Target, thiamine-monophosphate kinase from Bacteroidota (possibly a single domain of it): MVVTGDLGGAYLGLQVLEREKAVFQVNPNSQPDLDMYSYIIERQLKPEARKDILLLLKELGVKPTAMMDISDGLSSEILHICKQSNVGCRLYEDKIPLDPQVISTCEEFNLDSTTIALSGGEDYELLFTISQKDYDKIKGNPNLSVIGYITHKDTGKNLITRMGEPIEIIAKGWNALR

Starting antibody Fv: VH: QVQLVQSGAEVKKPGSSVKVSCKASGGKVIYYYISWVRQAPGQGLEWMGWIFSVFGLDNYAQKFQGRVIITADESSNTAYMELNSLKSEDTAVYYCAKRPTKPKKEGPNGYEYRSIIWGQGTMVTVSS VL: DIVLTQTPLSLPVSLGDQASISCRSSQSVRDIDGDDVFHWYLQKPGQSPKLLIYKASSRASGVPDRFSGSGSGTDFTLKISRVEAEDLGVYFCSQISLDHKTTFGAGTKLELK

Backbone model:
């Protein structure tokens, strides 16, 4: 399983804008410093399709076995591919591509960056699968992140945490409710 | 530092329109509360309206409602004020202004976040 | 809309005098945080207005301590303890309402006798 670019920026950009708009509307003295969120705000305001990736994969000689836009969040799209192909998966939390501004903004807002990447939307990145023979062709490419692999349907659809614990992937991200 | 540079002086006939520009540098105009204020010769300051483009918000003074249009263009990093159906009473210097950032504490250089940033003004003369 | 009534409209002084300018609001200018959203500006001839006092009593950066603002709610005062030549010009009070509408006082011209 491979993801293009990075995730969570568009959702967080929206959260920043909605929070700061709400504060502005009730406080005439409010003027937020939006310059510090420029990257994630741009991800929200200027979504761009990754048509460049199709050309890149052709140049690398890689033909995806499945491909989807990430629109409703990474977890939703992973579950969709697994259902269509009757397979399981292992997704690695520490392999999910996150921009430093996404990480820092999550810390400021007391949000979990993994949850934002899995259940946030509107990133306009691609999720695709490749055969293992094509792995060396994409390894080390800065535009592509290998986030996990497809497994037998009987193994389930699991997120492997940074501590190595398998947790079931659900449509709203992962079952982290306690 | 943020700076606002306005378009040059204009002479207009009654019944026409004027569109004054306000170009931002040192930041993005869409991230700012940009207001428009005018001052007729020898008179006080008169607020016309504001735009906060990234939020999709604007507001106009009742006096100018229906005659003024305030916009912002991200690609040129420029705010605009268009005043329609000009009268001789509309002869004034027109200013754009950026609201100061809300201060969190005393002590830092306050000019950028405690001071309004004013454009240099644009003289609009309406005469027949 | 909130009306700001500024008095006097003209204030002739000698250098070194104390000066006091009053501004009365038709309604409270207090926001939801309890701050008075009320400001004082100085406009010198041929220049854009410059902020002197924000939130009724806080001096803007670079403003001398001979300027002081006081008051709350509806009644506000700007004081200059010793007028200097650079202080001459027109002083405006200003407020921003909860619905983000701005109004200005008519101005007070501080001028030499």
């Amino acid at each position: 399983m491979v993801v293009t670019g990075d995730l969570g920026g568009a959702y967080l950009g929206l959260q920043v804008l909605e929070r700061e708009k709400a504060v502005f509307q009730v406080n005439p003295n409010s003027q937020p410093d939006l310059d510090m969120y420029s990257y994630i705000i741009e991800r929200q305001l200027k979504p761009e399709a990754r048509k460049d990736i199709l050309l890149l994969l052709k140049e690398l000689g890689v033909k995806p076995t499945a491909m989807m836009d990430i629109s409703d969040g990474l977890s939703s799209e992973i579950l969709h591919i697994c259902k269509q192909s009757n397979v399981g998966c292992r997704l690695y939390e520490d392999k999910i591509p996150l921009d430093p501004q996404v990480i820092s903004t999550c810390e400021e807002f007391n949000l979990d960056s993994t949850t934002i990447a899995l259940s946030g939307g509107e990133d306009y990145e691609l999720l695709f699968t490749i055969s293992q023979k094509d792995y060396d062709k994409i390894k080390g490419n800065p535009n592509l992140s290998v986030i996990g692999y497809i497994t037998h349907k009987d193994t389930g659809k699991n997120l492997i945490t940074r501590m190595g614990e398998p947790i079931e992937i659900i449509a709203k991200g992962w079952n982290a409710l306690r | 530092q943020v700076q606002l540079v306005q378009s040059g002086a204009e002479v207009k006939k009654p019944g026409s329109s004027v569109k004054v520009s306000c170009k931002a540098s040192g930041g993005k105009v869409i991230y700012y509360y940009i207001s428009w204020v005018r001052q007729a010769p020898g008179q006080g300051l008169e607020w016309m309206g504001w735009i906060f483009s990234v939020f999709g918000l604007d507001n106009y003074a009742q006096k100018f409602q229906g005659r003024v249009i305030i916009t912002a263009d991200e690609s040129s990093n420029t705010a605009y004020m268009e005043l329609n159906s000009l009268k001789s009473e509309d002869t004034a210097v027109y200013y754009c202004a950026k609201r100061p950032t809300k201060p969190k504490k005393e002590g830092p250089n306050g000019y950028e976040y405690r001071s309004i940033i004013w454009g240099q003004g644009t003289m609009v003369t309406v005469s027949s | 809309d909130i009306v700001l009534t500024q008095t006097p409209l003209s204030l002739p002084v000698s250098l070194g005098d104390q000066a006091s300018i009053s501004c009365r609001s038709s309604q409270s200018v207090r926001d939801i945080d309890g701050d008075d959203v009320f400001h004082w500006y100085l406009q010198k001839p041929g220049q854009s207005p410059k902020l002197l006092i924000y939130k009724a009593s806080s001096r803007a950066s670079g403003v001398p301590d001979r300027f002081s603002g006081s008051g709350s709610g509806t009644d506000f005062t700007l004081k200059i303890s010793r007028v200097e030549a650079e202080d001459l010009g027109v002083y405006f009070c200003s407020q921003i309402s909860l619905d983000h509408k701005t109004t200005f006082g008519a101005g007070t011209k501080l001028e030499l006798k």

The site is a target loop, Asn27 to Asp35, and the helices on either side. In the starting design, heavy-chain Tyr33, Trp50, Phe52, Phe55 and Leu57 gather around target Phe24, while heavy-chain Tyr31 lies against target Leu34, Asp35, Ser38 and Ile41. Heavy-chain Arg99 and light-chain His100 hydrogen-bond to the target backbone. Residues are numbered sequentially along each chain, not by an antibody scheme.

All structures and binding outcomes here are computed predictions, and none comes from an experiment.

## Variant 1

Changing heavy-chain tyrosine 31 to serine and light-chain histidine 100 to asparagine weakens the modelled interaction. Of the tyrosine's four target partners, serine keeps only Leu34. Asparagine still meets target Pro28 but loses both the packing and the backbone hydrogen bond with target Phe24. Either loss could account for the decline.

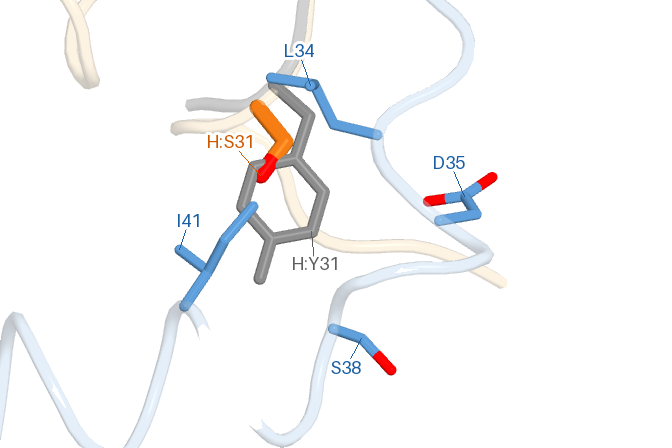
Heavy-chain tyrosine 31 to serine, with the old side chain in gray, the new in orange, and target Leu34, Asp35, Ser38 and Ile41 in blue. Throughout, dashed lines are the polar contacts of just the one model drawn; the text goes by what most predictions agree on, which may be fewer bonds.

## Variant 2

With heavy-chain lysine 28 to tryptophan, heavy-chain lysine 102 to arginine and light-chain aspartate 33 to glycine, the antibody is far less likely to bind, by the model. The original residues provide, respectively, a salt bridge to target Glu42, a backbone hydrogen bond to target Gln31 and a hydrogen bond to target Asn27. The variant cannot be placed reliably, so which edit matters is unknown.

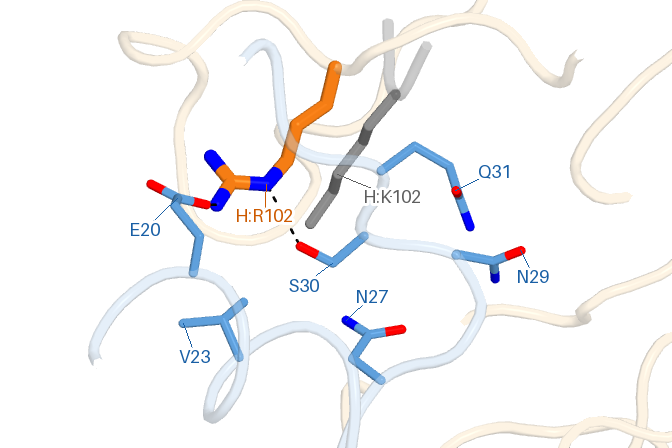
Heavy-chain lysine 102 to arginine, with target residues including Asn27, Asn29, Ser30 and Gln31.

## Variant 3

Heavy-chain serine 53 to proline and light-chain serine 97 to aspartate have a positive predicted effect. Before and after, the first position has no stable target contact and the second only grazes target Pro28, so their own contacts do not explain the gain. Proline may steady CDR-H2, where neighbouring heavy-chain Phe52 now reaches target Leu34. Both edits are carried forward.

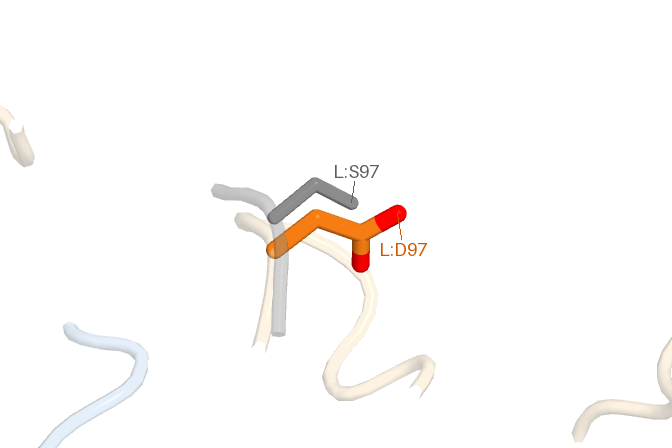
Light-chain serine 97 to aspartate, with no target residue near enough to draw.

## Variant 4

Heavy-chain tyrosine 32 to tryptophan, phenylalanine 55 to tyrosine and lysine 102 to tyrosine are expected to reduce affinity sharply relative to the best design so far. Heavy-chain Trp32 keeps the hydrogen bond to target Asp35, and heavy-chain Tyr102 contacts target Ser30 and Gln31. Heavy-chain Tyr55 gains a hydrogen bond to the backbone of target Leu17 but stops packing against target Glu20 and Phe24. Its hydroxyl may pull the ring out of place, though this edit is not tested alone.

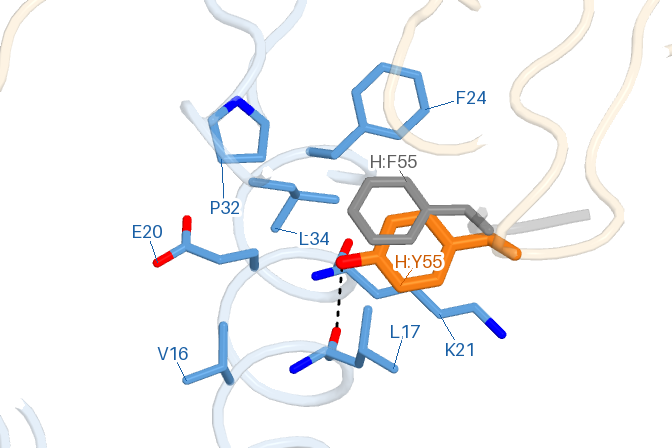
Heavy-chain phenylalanine 55 to tyrosine, with target residues including Leu17, Glu20, Lys21 and Phe24.

## Variant 5

After heavy-chain glycine 27 to serine, lysine 102 to glutamate and tyrosine 113 to isoleucine, the design is predicted to bind more tightly. Serine, like glycine, only brushes target Asp35. The other two positions let go of target Gln31, and isoleucine rests on target Asn29 without the tyrosine's hydrogen bond. Meanwhile, heavy-chain Tyr31 and Tyr33 gain backbone hydrogen bonds to target Gln31, and heavy-chain Tyr32 packs against it. This handover to CDR-H1 may explain the gain. All three edits are kept.

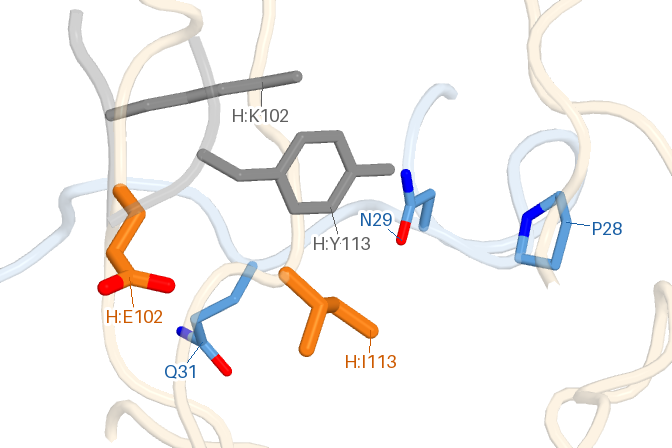
Heavy-chain lysine 102 to glutamate and tyrosine 113 to isoleucine, with target Pro28, Asn29 and Gln31.

## Variant 6

Heavy-chain arginine 99 to lysine and tyrosine 111 to leucine make the modelled interaction weaker. Lysine preserves the hydrogen bonds to the backbone of target Pro28 and Ser30 but not the packing against target Gln31. Leucine loses the ring's contacts with target Gln31 and Pro32. The flat faces of arginine and tyrosine may suit this loop better than aliphatic chains do.

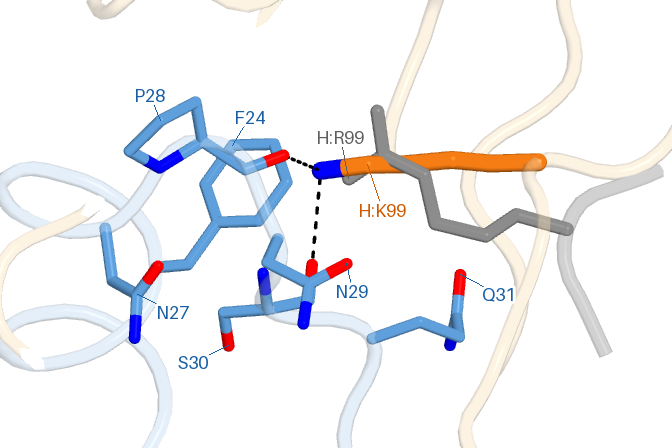
Heavy-chain arginine 99 to lysine, with target Phe24 and Asn27 through Gln31.

## Variant 7

Combining heavy-chain phenylalanine 52 to proline, heavy-chain tyrosine 111 to glutamate and light-chain valine 37 to threonine makes binding much less likely, by the model. No dependable structure of the complex emerges. The phenylalanine normally covers target Phe24, Gln31, Pro32 and Leu34, the tyrosine meets target Gln31 and Pro32, and the valine meets target Pro28 and Asn29. Removing so much nonpolar surface is a plausible cause, and proline may also distort CDR-H2.

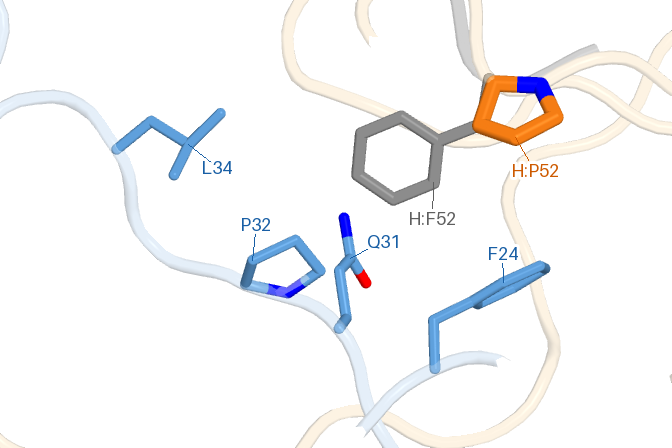
Heavy-chain phenylalanine 52 to proline, with target Phe24, Gln31, Pro32 and Leu34.

## Variant 8

For heavy-chain tyrosine 31 to leucine, light-chain aspartate 33 to asparagine and light-chain serine 58 to asparagine, the predicted effect is negative. Leucine holds the hydrophobic target residues Leu34 and Ile41 but loses target Asp35, Ser38 and the backbone hydrogen bond to target Gln31. The light-chain positions make little or no contact in either form, so the missing tyrosine is the likeliest cause.

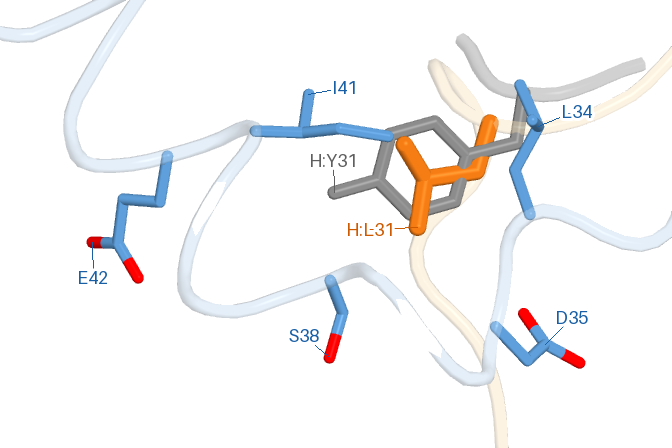
Heavy-chain tyrosine 31 to leucine, with target Leu34, Asp35, Ser38, Ile41 and Glu42.

## Variant 9

Heavy-chain phenylalanine 55 to proline, heavy-chain arginine 99 to lysine and light-chain histidine 100 to asparagine have a strongly negative predicted effect. In the best design so far, the phenylalanine spans target Leu17, Glu20, Lys21, Phe24, Pro32 and Leu34, while the arginine and histidine hydrogen-bond to the target loop's backbone. The variant's placement is too uncertain to show new contacts, but it probably loosens the hold on helix and loop together.

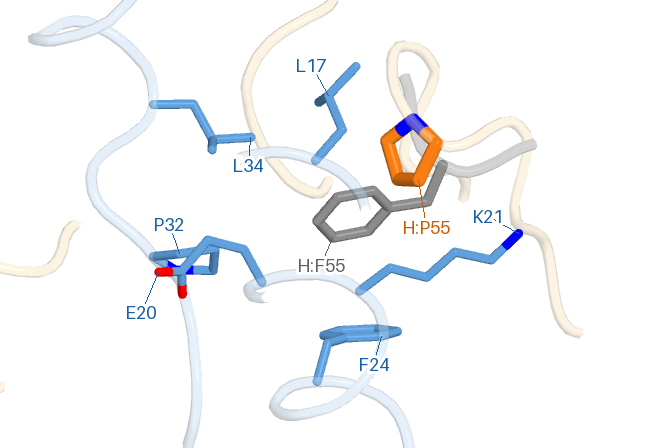
Heavy-chain phenylalanine 55 to proline, overlaid on the earlier design's pose, with target residues including Leu17, Lys21, Phe24 and Leu34.

## Variant 10

With heavy-chain phenylalanine 52 to glutamine and arginine 99 to serine, the modelled interaction gets much weaker. Glutamine gives up the ring's broad packing and only skims target Leu34. Serine makes neither hydrogen bond to the backbone of target Pro28 and Ser30, presumably because it is too short. The CDR-H1 backbone bonds to target Gln31 also disappear, suggesting that these contacts support one another.

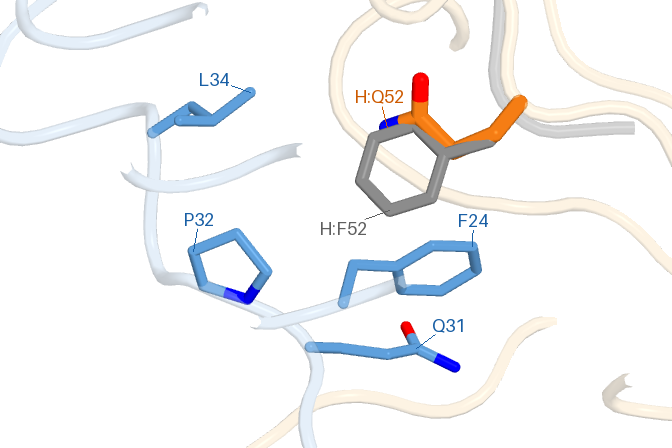
Heavy-chain phenylalanine 52 to glutamine, with target Phe24, Gln31, Pro32 and Leu34.

## Variant 11

Heavy-chain tryptophan 50 to tyrosine and isoleucine 113 to tyrosine leave predicted binding about the same. The smaller ring at heavy-chain position 50 scarcely reaches target Phe24, and the restored heavy-chain Tyr113 lacks the isoleucine's contact with target Asn29. Neither contact appears essential, although opposing effects could cancel. The edits are not adopted.

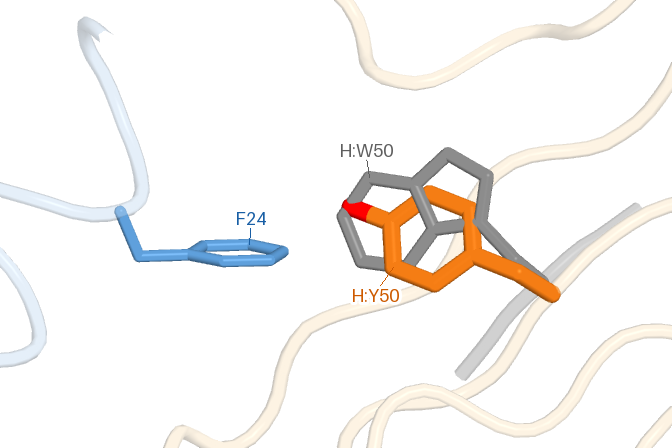
Heavy-chain tryptophan 50 to tyrosine, with target Phe24.

## Variant 12

The variant with heavy-chain tyrosine 111 to methionine, light-chain isoleucine 32 to valine and light-chain aspartate 97 to asparagine is predicted to bind far more weakly. Methionine, like leucine earlier, does not replace the ring's packing against target Gln31 and Pro32. Valine loses target Asn27, while asparagine stays at the fringe of target Pro28. Heavy-chain Phe52 and Phe55 also lose target Leu34 and Phe24, respectively, so the cost may be spread across the interface.

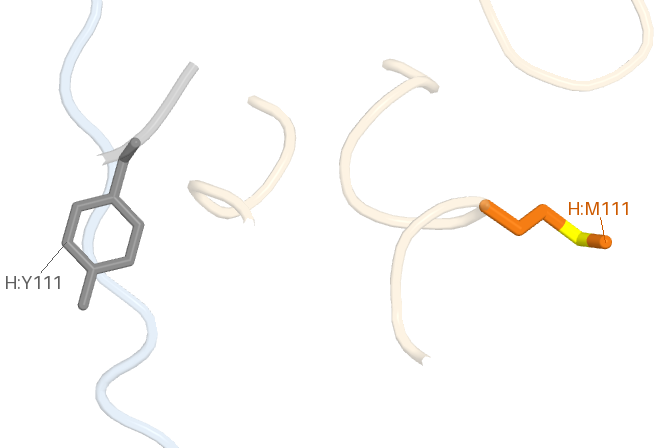
Heavy-chain tyrosine 111 to methionine, with the old binder overlaid on the new pose and no target residue near enough to draw.

## Variant 13

Heavy-chain phenylalanine 52 to valine and arginine 99 to glycine are expected to reduce affinity. Valine retains target Phe24 and Pro32 but not Gln31 or Leu34, and glycine loses the arginine's hydrogen bonds to the target backbone. The decline is smaller than in variant 10, perhaps because valine preserves some hydrophobic packing, though the two variants differ at both positions.

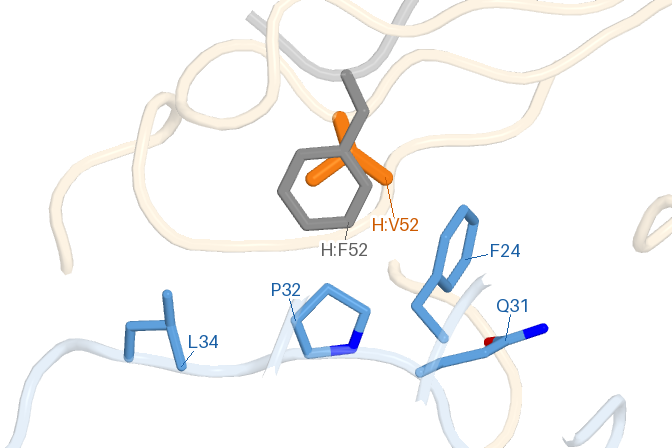
Heavy-chain phenylalanine 52 to valine, with target Phe24, Gln31, Pro32 and Leu34.

## Variant 14

Pairing heavy-chain tyrosine 31 to serine with heavy-chain glutamate 112 to lysine greatly weakens the modelled interaction. Serine stays against target Leu34 and Asp35 but again misses target Ser38 and Ile41, and the backbone hydrogen bond moves from target Gln31 to Leu34. The glutamate's marginal contact with target Asn29 vanishes. The charge reversal may act indirectly, but its share cannot be separated.

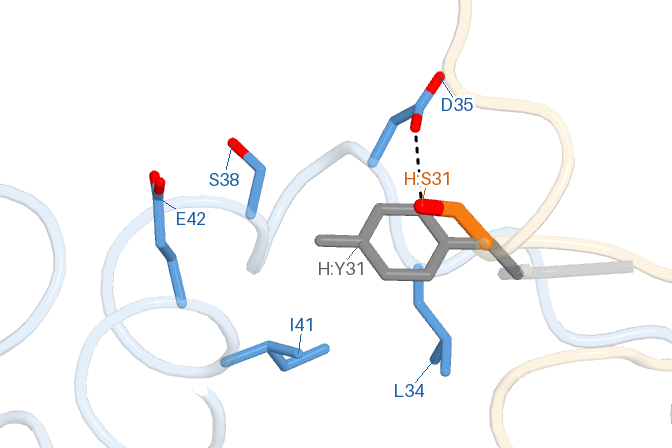
Heavy-chain tyrosine 31 to serine, with target Leu34, Asp35, Ser38, Ile41 and Glu42.

## Variant 15

Heavy-chain serine 27 to arginine, heavy-chain arginine 99 to threonine and light-chain aspartate 31 to asparagine bring a large drop in expected affinity. The new arginine forms salt bridges with target Asp33 and Asp35, and the asparagine hydrogen-bonds to target Asn27 in place of Asn29. Threonine contacts target Gln31 but loses the bonds to the backbone of target Pro28 and Ser30. Exposed salt bridges often contribute little, and these apparently do not offset the losses.

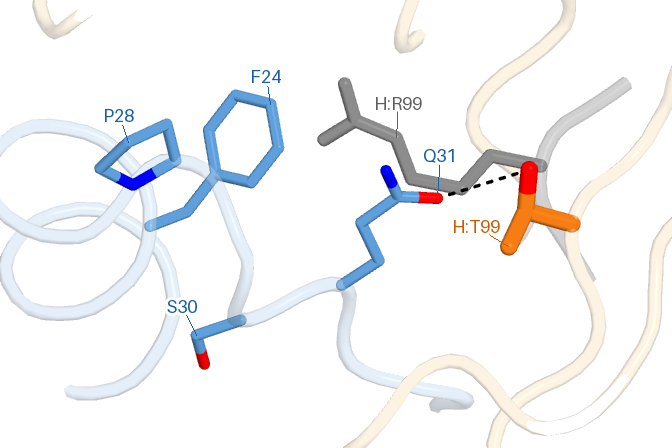
Heavy-chain arginine 99 to threonine, with target Phe24, Pro28, Ser30 and Gln31.

## Variant 16

With heavy-chain tyrosine 31 to leucine, heavy-chain tyrosine 33 to methionine and light-chain arginine 30 to lysine, the design is predicted to bind more weakly. Leucine keeps target Leu34, Ser38 and Ile41 but not Asp35, and methionine keeps target Phe24. Both positions lose their backbone hydrogen bonds to target Gln31, suggesting that the rings help position CDR-H1. The light-chain edit removes only a glancing contact with target Pro28.

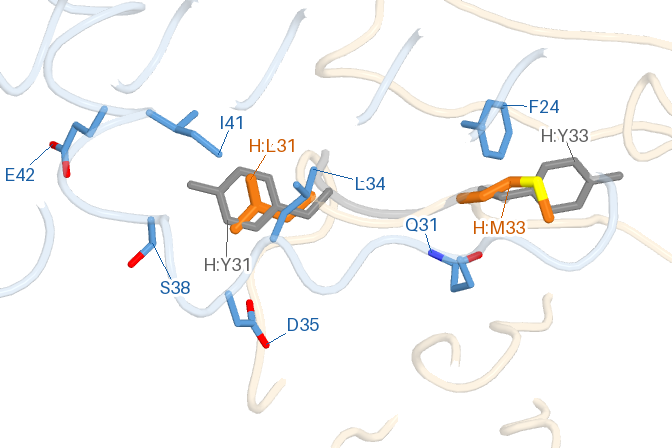
Heavy-chain tyrosine 31 to leucine and tyrosine 33 to methionine, with target residues including Phe24, Gln31, Leu34 and Ile41.

## The resulting design

The overall best is variant 5: VH: QVQLVQSGAEVKKPGSSVKVSCKASGSKVIYYYISWVRQAPGQGLEWMGWIFPVFGLDNYAQKFQGRVIITADESSNTAYMELNSLKSEDTAVYYCAKRPTEPKKEGPNGYEIRSIIWGQGTMVTVSS VL: DIVLTQTPLSLPVSLGDQASISCRSSQSVRDIDGDDVFHWYLQKPGQSPKLLIYKASSRASGVPDRFSGSGSGTDFTLKISRVEAEDLGVYFCSQIDLDHKTTFGAGTKLELK

It carries heavy-chain glycine 27 to serine, serine 53 to proline, lysine 102 to glutamate and tyrosine 113 to isoleucine, plus light-chain serine 97 to aspartate. It is predicted to bind far more tightly than the starting design, and its interface is modelled with confidence.

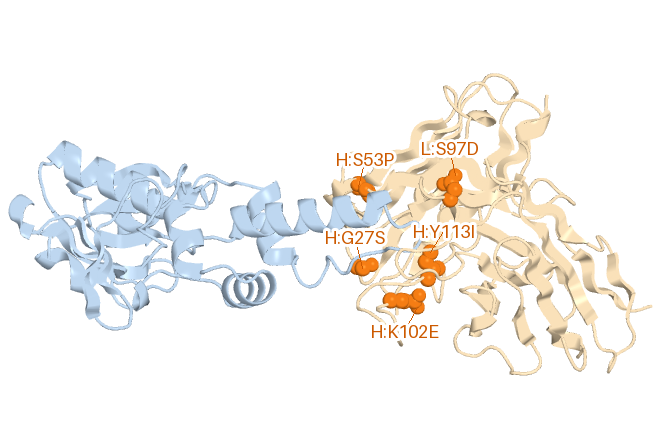
The whole final complex, with the target in pale blue, the binder in pale orange and side chains that differ from the start as orange spheres.

## What this target wants

Because every variant combines edits, preferences at single positions are inferences. The predictions favor aromatic side chains at the centre: heavy-chain Phe52 and Phe55 over target Phe24, Pro32 and Leu34, heavy-chain Tyr31 reaching target Ser38 and Ile41, and heavy-chain Tyr111 against target Gln31 and Pro32. They also favor residues that both pack and hydrogen-bond to the target backbone, namely heavy-chain Arg99 and light-chain His100, along with a CDR-H1 backbone positioned to hold target Gln31.

Every variant that shrinks these side chains, makes them more polar or replaces them with proline is predicted to fare worse, even with new salt bridges elsewhere. The predictions favor avoiding such edits and working on the lightly engaged positions nearby, where a change may help the central residues settle against the target.